The surface this antibody Fv covers combines a helix bearing exposed hydrophobic side chains, an adjacent strand, and a cluster of acidic residues. It belongs to a bacterial polymerase nucleotidyl transferase domain-containing protein.

Target sequence: MSELRDHHCIDAATREAVQRFMARAKASPALPGVVVGAVLFGSRARGEQRPDSDADVAVLLAGDHACRVDVGLHLADIAFDLMLETDILIEAIPLWQDEWSHPERFSNPALIERIRHEGVFL

Starting design: VH: QVQLVQSGAEVKKPGSSVKVSCKASGGNANYYPISWVRQAPGQGLEYLGYILPVKGRIRYNQKFKGRVTITADKSTSTAYMELSSLRSEDTAVYYCARGGPPGRRRLGFDYWGQGTMVTVSS VL: DVVMTQSPLSLPVTLGQPASISCRSSQSVVDKLSFSELYWFQQRPGQSPRRLIYKVSNRSSGVPDRFSGSGSGTDFTLKISRVEAEDVGVYYCMQDGQEPITFGQGTKLEIK

Co-folded model of the target and the binder:
């Protein structure tokens, strides 16, 4: 049974970086779906990060699927600009809401289950 | 408009060192990883490592066991690769290439330098 | 290290005919975020490599649509639907799913 963690366990720099990233992602006309939310996972969600650790973020999207690689590259462009400003590189994976709800629809359901277990909604 | 221009060919004796430069123009190389790849005559491609100058992040292929040193001068947008304790099998064309941004979720090696021939002979 | 094995190593092709190059990896090239990190490069005689295909099947800008990539897991293919004289050169696959980055040994395409 998955449980999302309380986001107050996330350091301020990570929280700020992800929040600014999501604001730009939500504002981007190039994204094919409606941005629903963000789930931080990986070392920064577990509190095990080093200062140079990446921030792993699942970007939840509503609507019809688009090419995951193209959406991922667009998110990476946003993350790169923010790395210049925040010194934290966000590694974003786009996940559509139906994949989040039904992990068997994703090519690697175990990844989604891991994100559900350790992730923190921001 | 992104261009990677490398230093000229070198002839070296065994046991010496060589330092190859790679100057980026048209883009800001400080914000993109610069990778090094070599190709021995008639052989395939072999990865050496990369540097992301803006963060000072450096990663080496462990195969070279500390013989490779990769550096950058941010003020000139120039990356350097130095190979020490040269052997005849180090004879190769050495390329620099611009990789994706940190985190490796972008496109590998989309721009290449012209190559630098390093010949190691007694 | 992940070993990338290309087949064939030498590929003579008649102008206008299709060509197909196989690349097999000794382990999965799928990274921890489930992206398949498989790339194809072309090296024309006397030139630096040029990226043709990124992440299995995506053509780089300026690459003609006669080039296509496919595959999954450990088995990947580059296809040229109609070979042209300018396609002569050596083709390399590369993986970036596992450290270190490794390349296939190359496939030399020639017009017969």
């Amino acid at each position: 049974m998955s449980e999302l963690r309380d986001h107050h366990c996330i350091d301020a720099a990570t929280r700020e970086a992800v929040q600014r990233f999501m604001a730009r992602a939500k504002a981007s006309p190039a994204l094919p779906g409606v941005v629903v939310g963000a789930v931080l996972f990986g070392s920064r969600a577990r509190g095990e990060q080093r200062p140079d650790s990446d921030a792993d973020v699942a970007v939840l999207l509503a609507g019809d699927h688009a090419c995951r690689v193209d959406v991922g590259l667009h998110l990476a462009d946003i993350a790169f600009d923010l790395m210049l400003e925040t010194d934290i590189l966000i590694e974003a994976i786009p996940l559509w809401q139906d994949e989040w709800s039904h992990p068997e629809r994703f090519s690697n359901p175990a990844l989604i289950e891991r994100i559900r277990h350790e992730g923190v909604f921001l | 408009q992104v261009q990677l221009v490398q230093s000229g060919a070198e002839v070296k004796k065994p046991g010496s060192s060589v330092k190859v430069s790679c100057k980026a123009s048209g883009g800001n190389a400080n914000y993109y990883p610069i990778s090094w790849v070599r190709q021995a005559p008639g052989q395939g491609l072999e990865y050496l490592g990369y540097i992301l100058p803006v963060k000072g992040r450096i990663r080496y292929n462990q195969k070279f066991k500390g013989r490779v040193t990769i550096t950058a001068d941010k003020s000139t947008s120039t990356a350097y690769m130095e190979l020490s304790s040269l052997r005849s099998e180090d004879t190769a064309v050495y390329y620099c290439a611009r990789g994706g941004p940190p985190g490796r979720r972008r496109l590998g090696f989309d721009y290449w330098g012209q190559g630098t021939m390093v010949t190691v002979s007694s | 290290d992940v070993v990338m094995t290309q087949s064939p190593l030498s590929l003579p092709v008649t102008l206008g005919q299709p060509a197909s190059i196989s690349c097999r990896s000794s382990q999965s090239v799928v990274d921890k975020l489930s992206f398949s990190e498989l790339y194809w490069f072309q090296q024309r005689p006397g030139q630096s490599p040029r990226r043709l295909i990124y992440k299995v099947s995506n053509r780089s800008s300026g690459v003609p649509d006669r080039f296509s990539g496919s595959g999954s897991g450990t088995d990947f293919t580059l296809k040229i639907s109609r070979v042209e004289a300018e396609d002569v050169g050596v083709y390399y696959c590369m993986q970036d799913g596992q450290e270190p980055i490794t390349f296939g040994q190359g496939t030399k395409l020639e017009i017969k």

Every structure and outcome here reflects a computed view of the interface, not a bench measurement. HC and LC mark the binder's heavy and light chains, residues without a chain label are the target's, and numbering runs sequentially along each chain. Each mutant was built on the current lead, initially the starting design, and compared with it.

The first mutant paired HC Y32->R with LC Y54->M, replacing tyrosines that rested on F80 and L73, respectively. With these mutations, predicted binding appeared diminished. The arginine still reached F80, but the methionine only grazed L73, and LC F35 lost V69. Thinner coverage of the hydrophobic helix was a plausible cause.

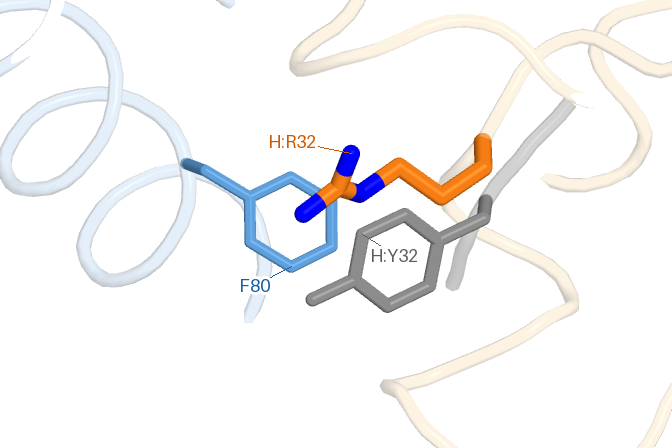
HC Y32->R is shown beside F80, with the old side chain gray, the new one orange and target residues blue. Throughout, dashed lines are the polar contacts of just the one model drawn; the text follows the consensus of the predictions, so the two can differ.

Next came HC R57->N and LC F35->Y. The arginine had hydrogen-bonded to the D52 backbone and formed a salt bridge with D54, while the phenylalanine lay against R68 and V69. This sequence was predicted to bind about as tightly as the current lead. The tyrosine kept both neighbors, the asparagine found no steady partner, and HC V54 lost M83. The contacts did not explain why those losses were tolerated.

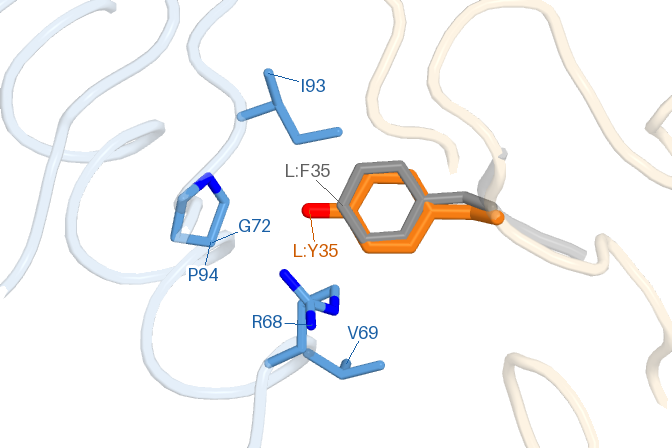
LC F35->Y is shown with R68, V69, I93 and P94.

HC G103->H and LC L33->Y changed two lightly engaged residues, the glycine brushing D54, L89 and E91, and the leucine F41, E91, I93 and L111. The pair was likely a wash. The histidine met F80, and the tyrosine settled against F41, D56, E91 and I93, hydrogen-bonding to D56, while HC V54 lost M83. Added contact alone did not bring a predicted gain.

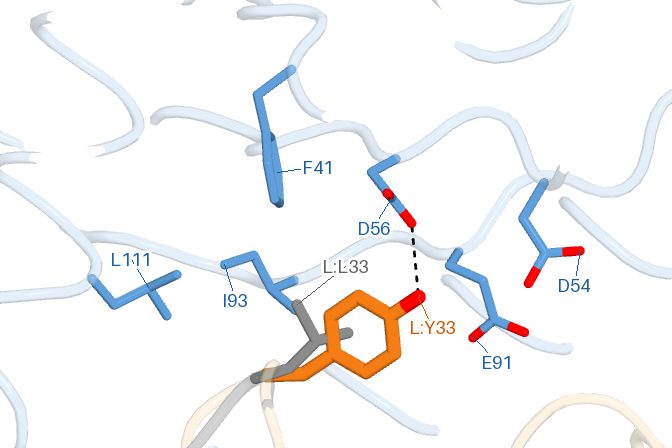
LC L33->Y is shown among F41, D56, E91 and I93.

HC P101->F replaced a proline with no steady partner, and LC Y54->D replaced the tyrosine on L73. In their presence, modelled binding appeared greatly diminished, and the Fv could not be placed reliably. A carboxylate beside leucine, or a loop deprived of proline's rigidity, could have been responsible.

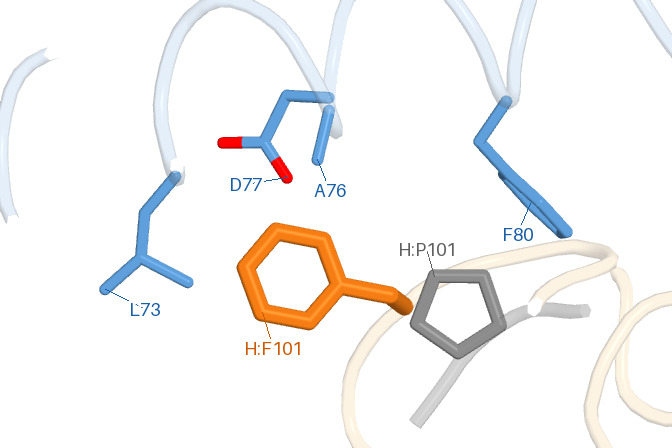
HC P101->F is laid onto the earlier design's pose near L73, A76, D77 and F80.

HC Y32->N and LC F35->L exchanged the rings that lay on F80 and on R68 and V69. The resulting sequence was predicted to bind more loosely. The asparagine disengaged and the leucine kept only R68. The pose shifted, bringing LC K32 onto E91 and LC L33 onto A92 while pulling HC V54 off M83 and HC L107 off L73. The smaller side chains probably braced the Fv less well.

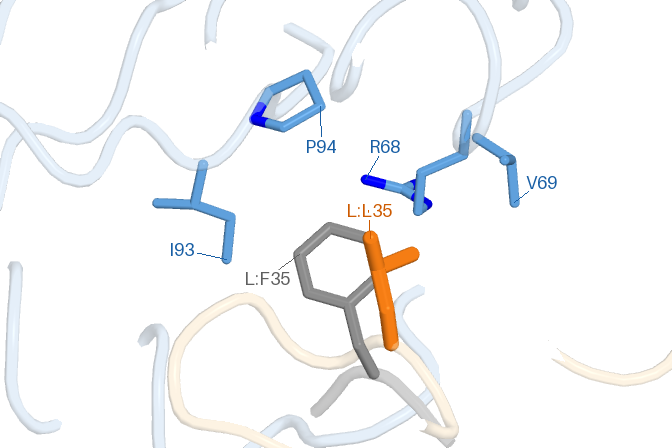
LC F35->L is shown with R68, V69, I93 and P94.

Another mutant combined HC K55->W, HC R57->Y and HC R106->N. The lysine had hydrogen-bonded to the D87 backbone, HC R57 had held D52 and D54, and HC R106 had skimmed A76. This was likely a major setback. No trustworthy pose emerged, though removing three positive charges against an acidic site while adding two bulky rings may have been too much.

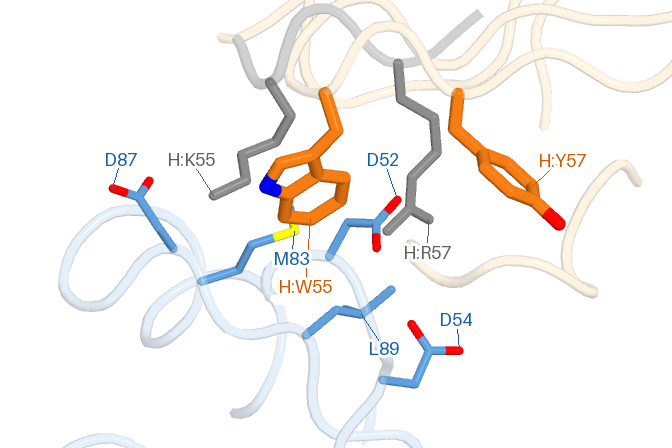
HC K55->W and HC R57->Y are shown with D52, D54, M83, D87 and L89.

HC R106->K, LC S34->I and LC K55->D altered the arginine near A76, a serine that touched F106 and hydrogen-bonded to N108, and a lysine lying on V69. Computed binding appeared weaker. The isoleucine met R68 and F106 but had no hydroxyl for N108, and the other new residues made no lasting contact. As the pose moved, HC V54, HC L107 and LC F35 each lost a partner. The missing hydrogen bond or the new acid may have contributed.

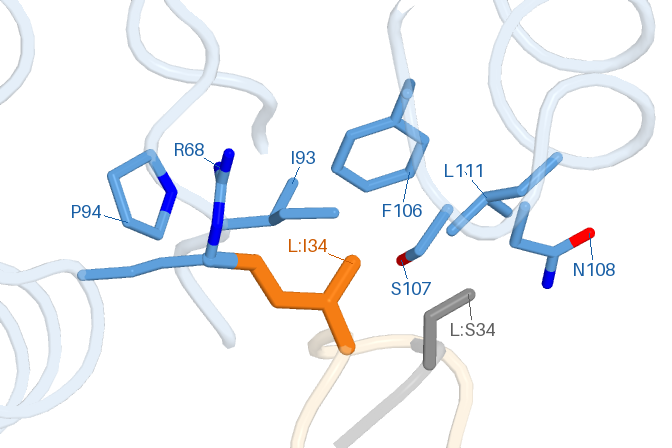
LC S34->I is shown near R68, F106 and N108.

HC G103->L and LC Y54->N replaced the glycine near D54, L89 and E91 and the tyrosine on L73. This sequence was predicted to bind far more loosely, with no dependable pose. Every mutant lacking LC Y54 had fared worse, suggesting that its ring mattered, although it was never changed alone.

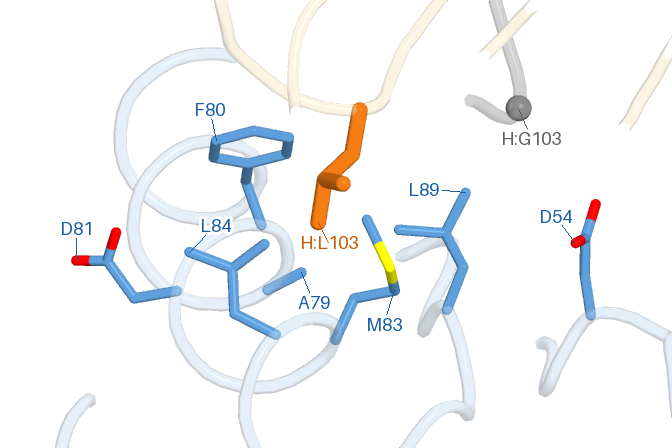
HC G103->L is laid onto the earlier design's pose near D54, F80, M83 and L89.

HC K55->M changed the lysine bonded to the D87 backbone, and LC N58->W an asparagine that skimmed C67, V69 and D70. They were likely a wash. The methionine lay against D52 and M83, and the tryptophan covered the asparagine's neighbors more fully. HC R57 and HC R59 gained contact with D52, the latter through a salt bridge, but HC L107 left L73, perhaps offsetting the gains.

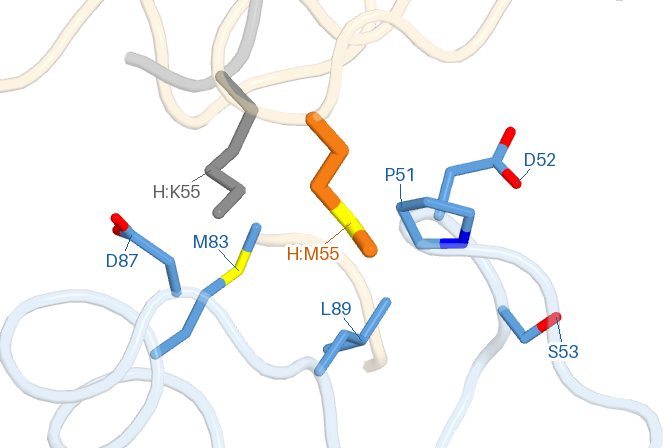
HC K55->M is shown with D52, M83, D87 and L89.

HC Y31->I, HC G103->N and LC S34->Y replaced the tyrosine on F80 and L84, the glycine near L89, and the serine at F106 and N108. In their presence, predicted binding appeared diminished. The pose was too uncertain to interpret, though tyrosine may have been too large for the serine's niche.

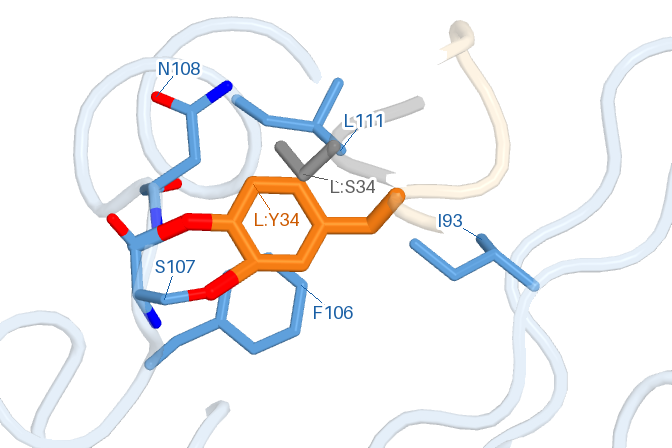
LC S34->Y is shown near I93, F106, N108 and L111.

Then came HC L52->F, HC K55->L and HC R105->Y. The original leucine had no steady partner, the lysine bonded to the D87 backbone, and the arginine grazed L73 and E91. This sequence was predicted to bind far more tightly and became the current lead, carrying all three mutations forward. HC F52 and HC L55 both met M83, HC L55 and HC Y105 covered L89, and the tyrosine hydrogen-bonded to E91. The HC G103 backbone also bonded to D77, and HC R106 settled against E91 in a salt bridge. Burying M83 and L89 while satisfying nearby acids probably helped, but no single mutation could be credited.

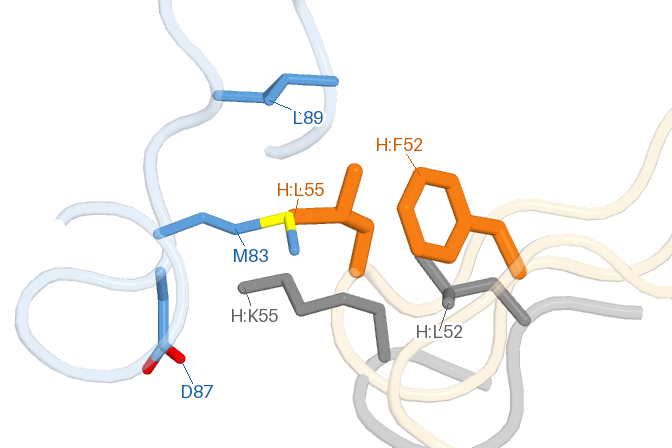
HC K55->L and HC L52->F are shown with M83, D87 and L89.

On that background, HC R106->D, LC S34->G and LC F35->Y changed the arginine paired with E91, the serine at F106 and N108, and the ring on R68 and V69. The combination was likely a large setback. Neither aspartate nor glycine held the target, and the tyrosine kept only V69. The backbone bond to D77 vanished, HC L107 left L73, and LC L33 left I93. Since LC F35->Y had been tolerated earlier, repulsion from E91 and the missing serine hydroxyl were the stronger suspects.

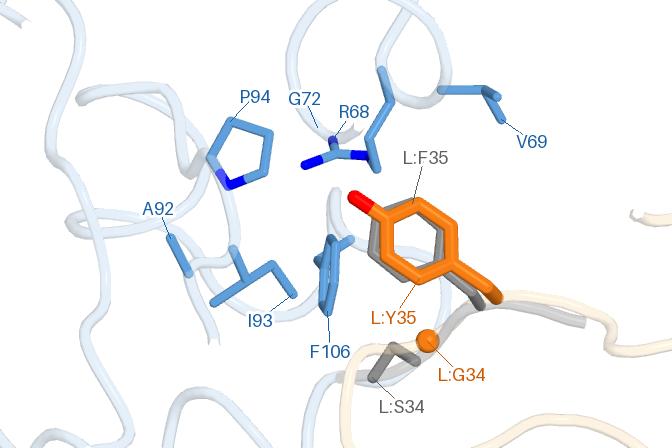
LC F35->Y and LC S34->G are shown with R68, V69, I93 and F106.

HC P102->G, HC R106->D and LC L33->F replaced a proline on F80, the arginine at E91, and a leucine now resting on E91 and I93. Modelled binding appeared reduced. The phenylalanine added F41 and D56, the aspartate lay by L73, and the glycine only brushed L89 and E91. HC P101 took over F80 and HC R104 reached A76, but other residues in that loop lost their holds on D77, L89 and L73. Extra flexibility and reversed charge may have rearranged it.

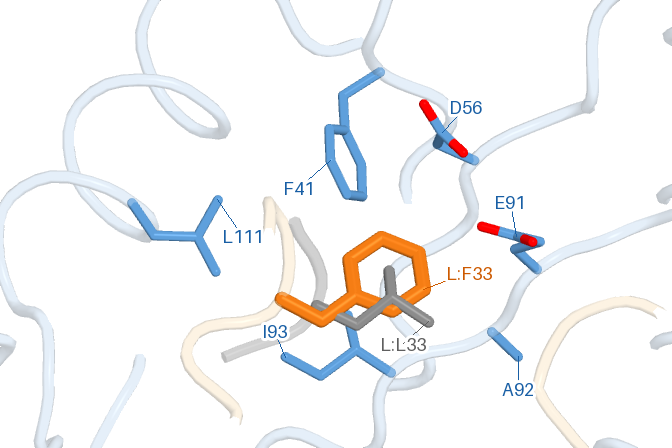
LC L33->F is shown among F41, D56, E91 and I93.

HC Y105->R, HC R106->Y and LC L33->F changed three residues touching E91, with the tyrosine also on L89 and the leucine on I93. This sequence was expected to bind much more loosely. The phenylalanine again added F41 and D56, but the new arginine merely grazed D77 and the new tyrosine found no partner. LC K32 lost a salt bridge to D54, and HC L107 left L73. The order of ring and charge along the loop apparently mattered.

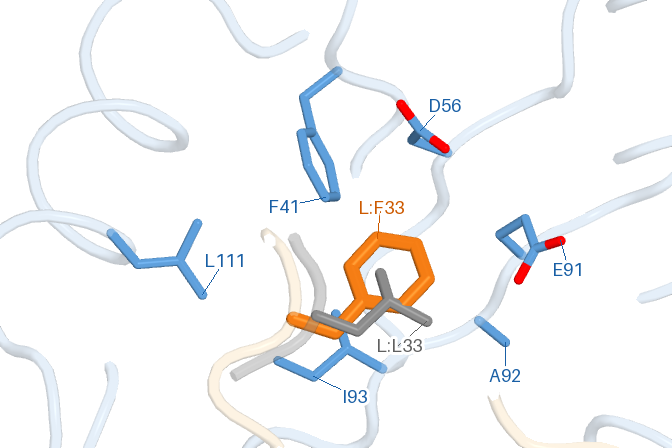
LC L33->F is shown with F41, D56, E91, I93 and L111.

HC G103->R and LC L33->F replaced the glycine bonded through its backbone to D77 and the leucine on E91 and I93. They were likely a severe setback. The phenylalanine kept the leucine's partners, but the arginine lost D77 and only skimmed A76. HC Y31 gained M83 as HC L55 lost it, and HC R106 and HC L107 loosened their contacts. Arginine probably fitted this spot poorly, although LC L33->F was never tested alone.

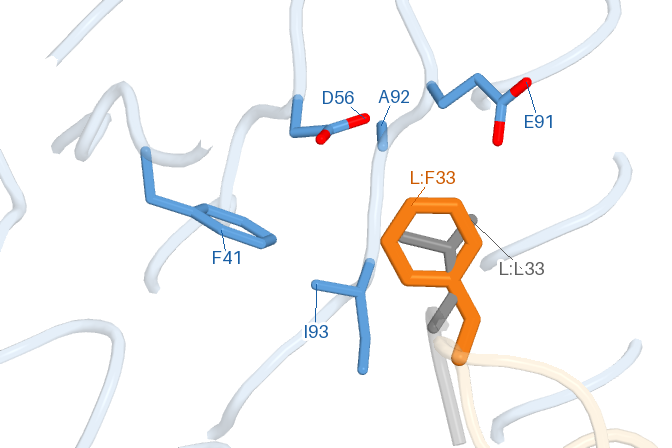
LC L33->F is shown beside F41, D56, E91, A92 and I93.

HC G103->Y changed the same glycine at D77, alongside LC N58->Y at an asparagine brushing V69. In their presence, predicted binding appeared enhanced, and this mutant became the current lead. HC Y103 kept the backbone bond and added contact with F80, while LC Y58 spread across V69, D70 and L73 and hydrogen-bonded to D70. LC K55 moved from V69 to L73, which HC L107 vacated, and HC R106 eased off E91. Tyrosine plausibly suited a helix that mixes hydrophobic and acidic side chains, though the two contributions were not separated.

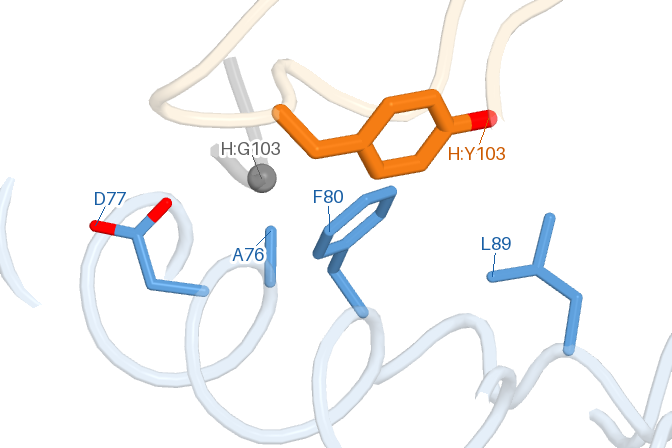
HC G103->Y is shown with A76, D77, F80 and L89.

HC Y31->I and LC K32->V replaced the tyrosine on F80 and L84 and a lysine salt-bridged to D54, D56 and E91. This sequence was predicted to bind more loosely. The isoleucine kept both partners, but the valine only grazed E91 and L111. HC Y105 and HC R106 reached L73, and the arginine paired with D77 as HC Y103 lost its bond there. Removing the acidic cluster's counter-charge was the likeliest cost.

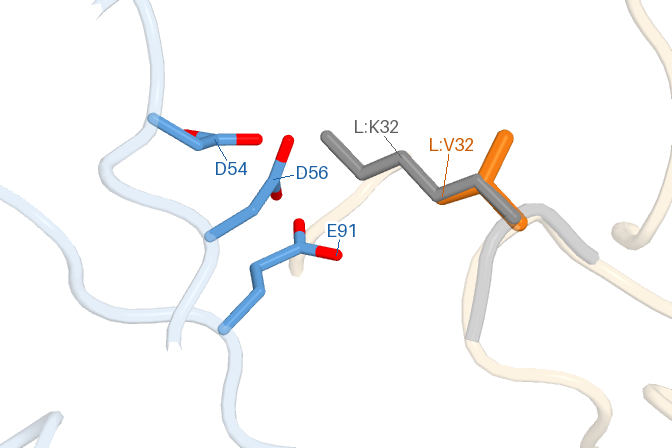
LC K32->V is shown with D54, D56 and E91.

The best design overall carried HC L52->F, HC K55->L, HC G103->Y, HC R105->Y and LC N58->Y. Its interface was modelled with confidence, and it was predicted to bind far better than the start.

Final design: VH: QVQLVQSGAEVKKPGSSVKVSCKASGGNANYYPISWVRQAPGQGLEYLGYIFPVLGRIRYNQKFKGRVTITADKSTSTAYMELSSLRSEDTAVYYCARGGPPYRYRLGFDYWGQGTMVTVSS VL: DVVMTQSPLSLPVTLGQPASISCRSSQSVVDKLSFSELYWFQQRPGQSPRRLIYKVSYRSSGVPDRFSGSGSGTDFTLKISRVEAEDVGVYYCMQDGQEPITFGQGTKLEIK

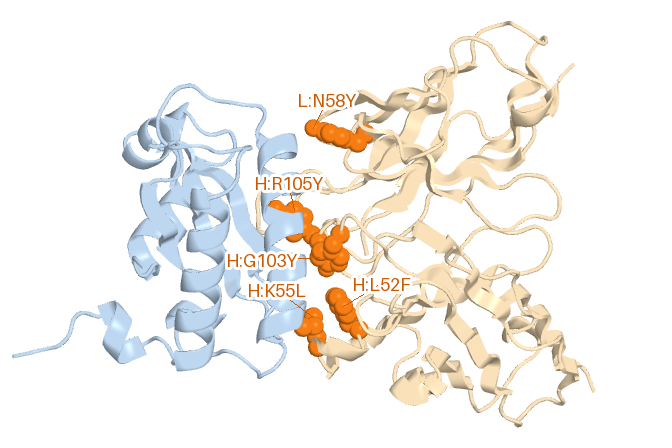
The whole final complex is shown with the target pale blue, the binder pale orange, and side chains that differ from the start as orange spheres.

Taken together, the predictions favored hydrophobic and aromatic coverage along the helix. That meant HC F52, HC V54 and HC L55 around M83, tyrosines at HC 31, 32 and 103 around F80, HC Y105 between A76 and E91, and LC F35 and LC Y58 near V69. The acidic cluster was met by positive charge from LC K32 and the apparently more dispensable HC R57, while N108 seemed best served by the small hydroxyl-bearing LC S34.

The predictions disfavored mutants that replaced the rings at HC 31, HC 32 or LC 54, put acid at HC 106 or LC 55, placed arginine at HC 103 or HC 105, or removed LC K32 or LC S34. Larger rings at LC 33 could add contacts but showed no benefit. Because mutations always came in groups, these preferences remain inferences, but they pointed toward covering the helix while keeping the surrounding polar residues partnered.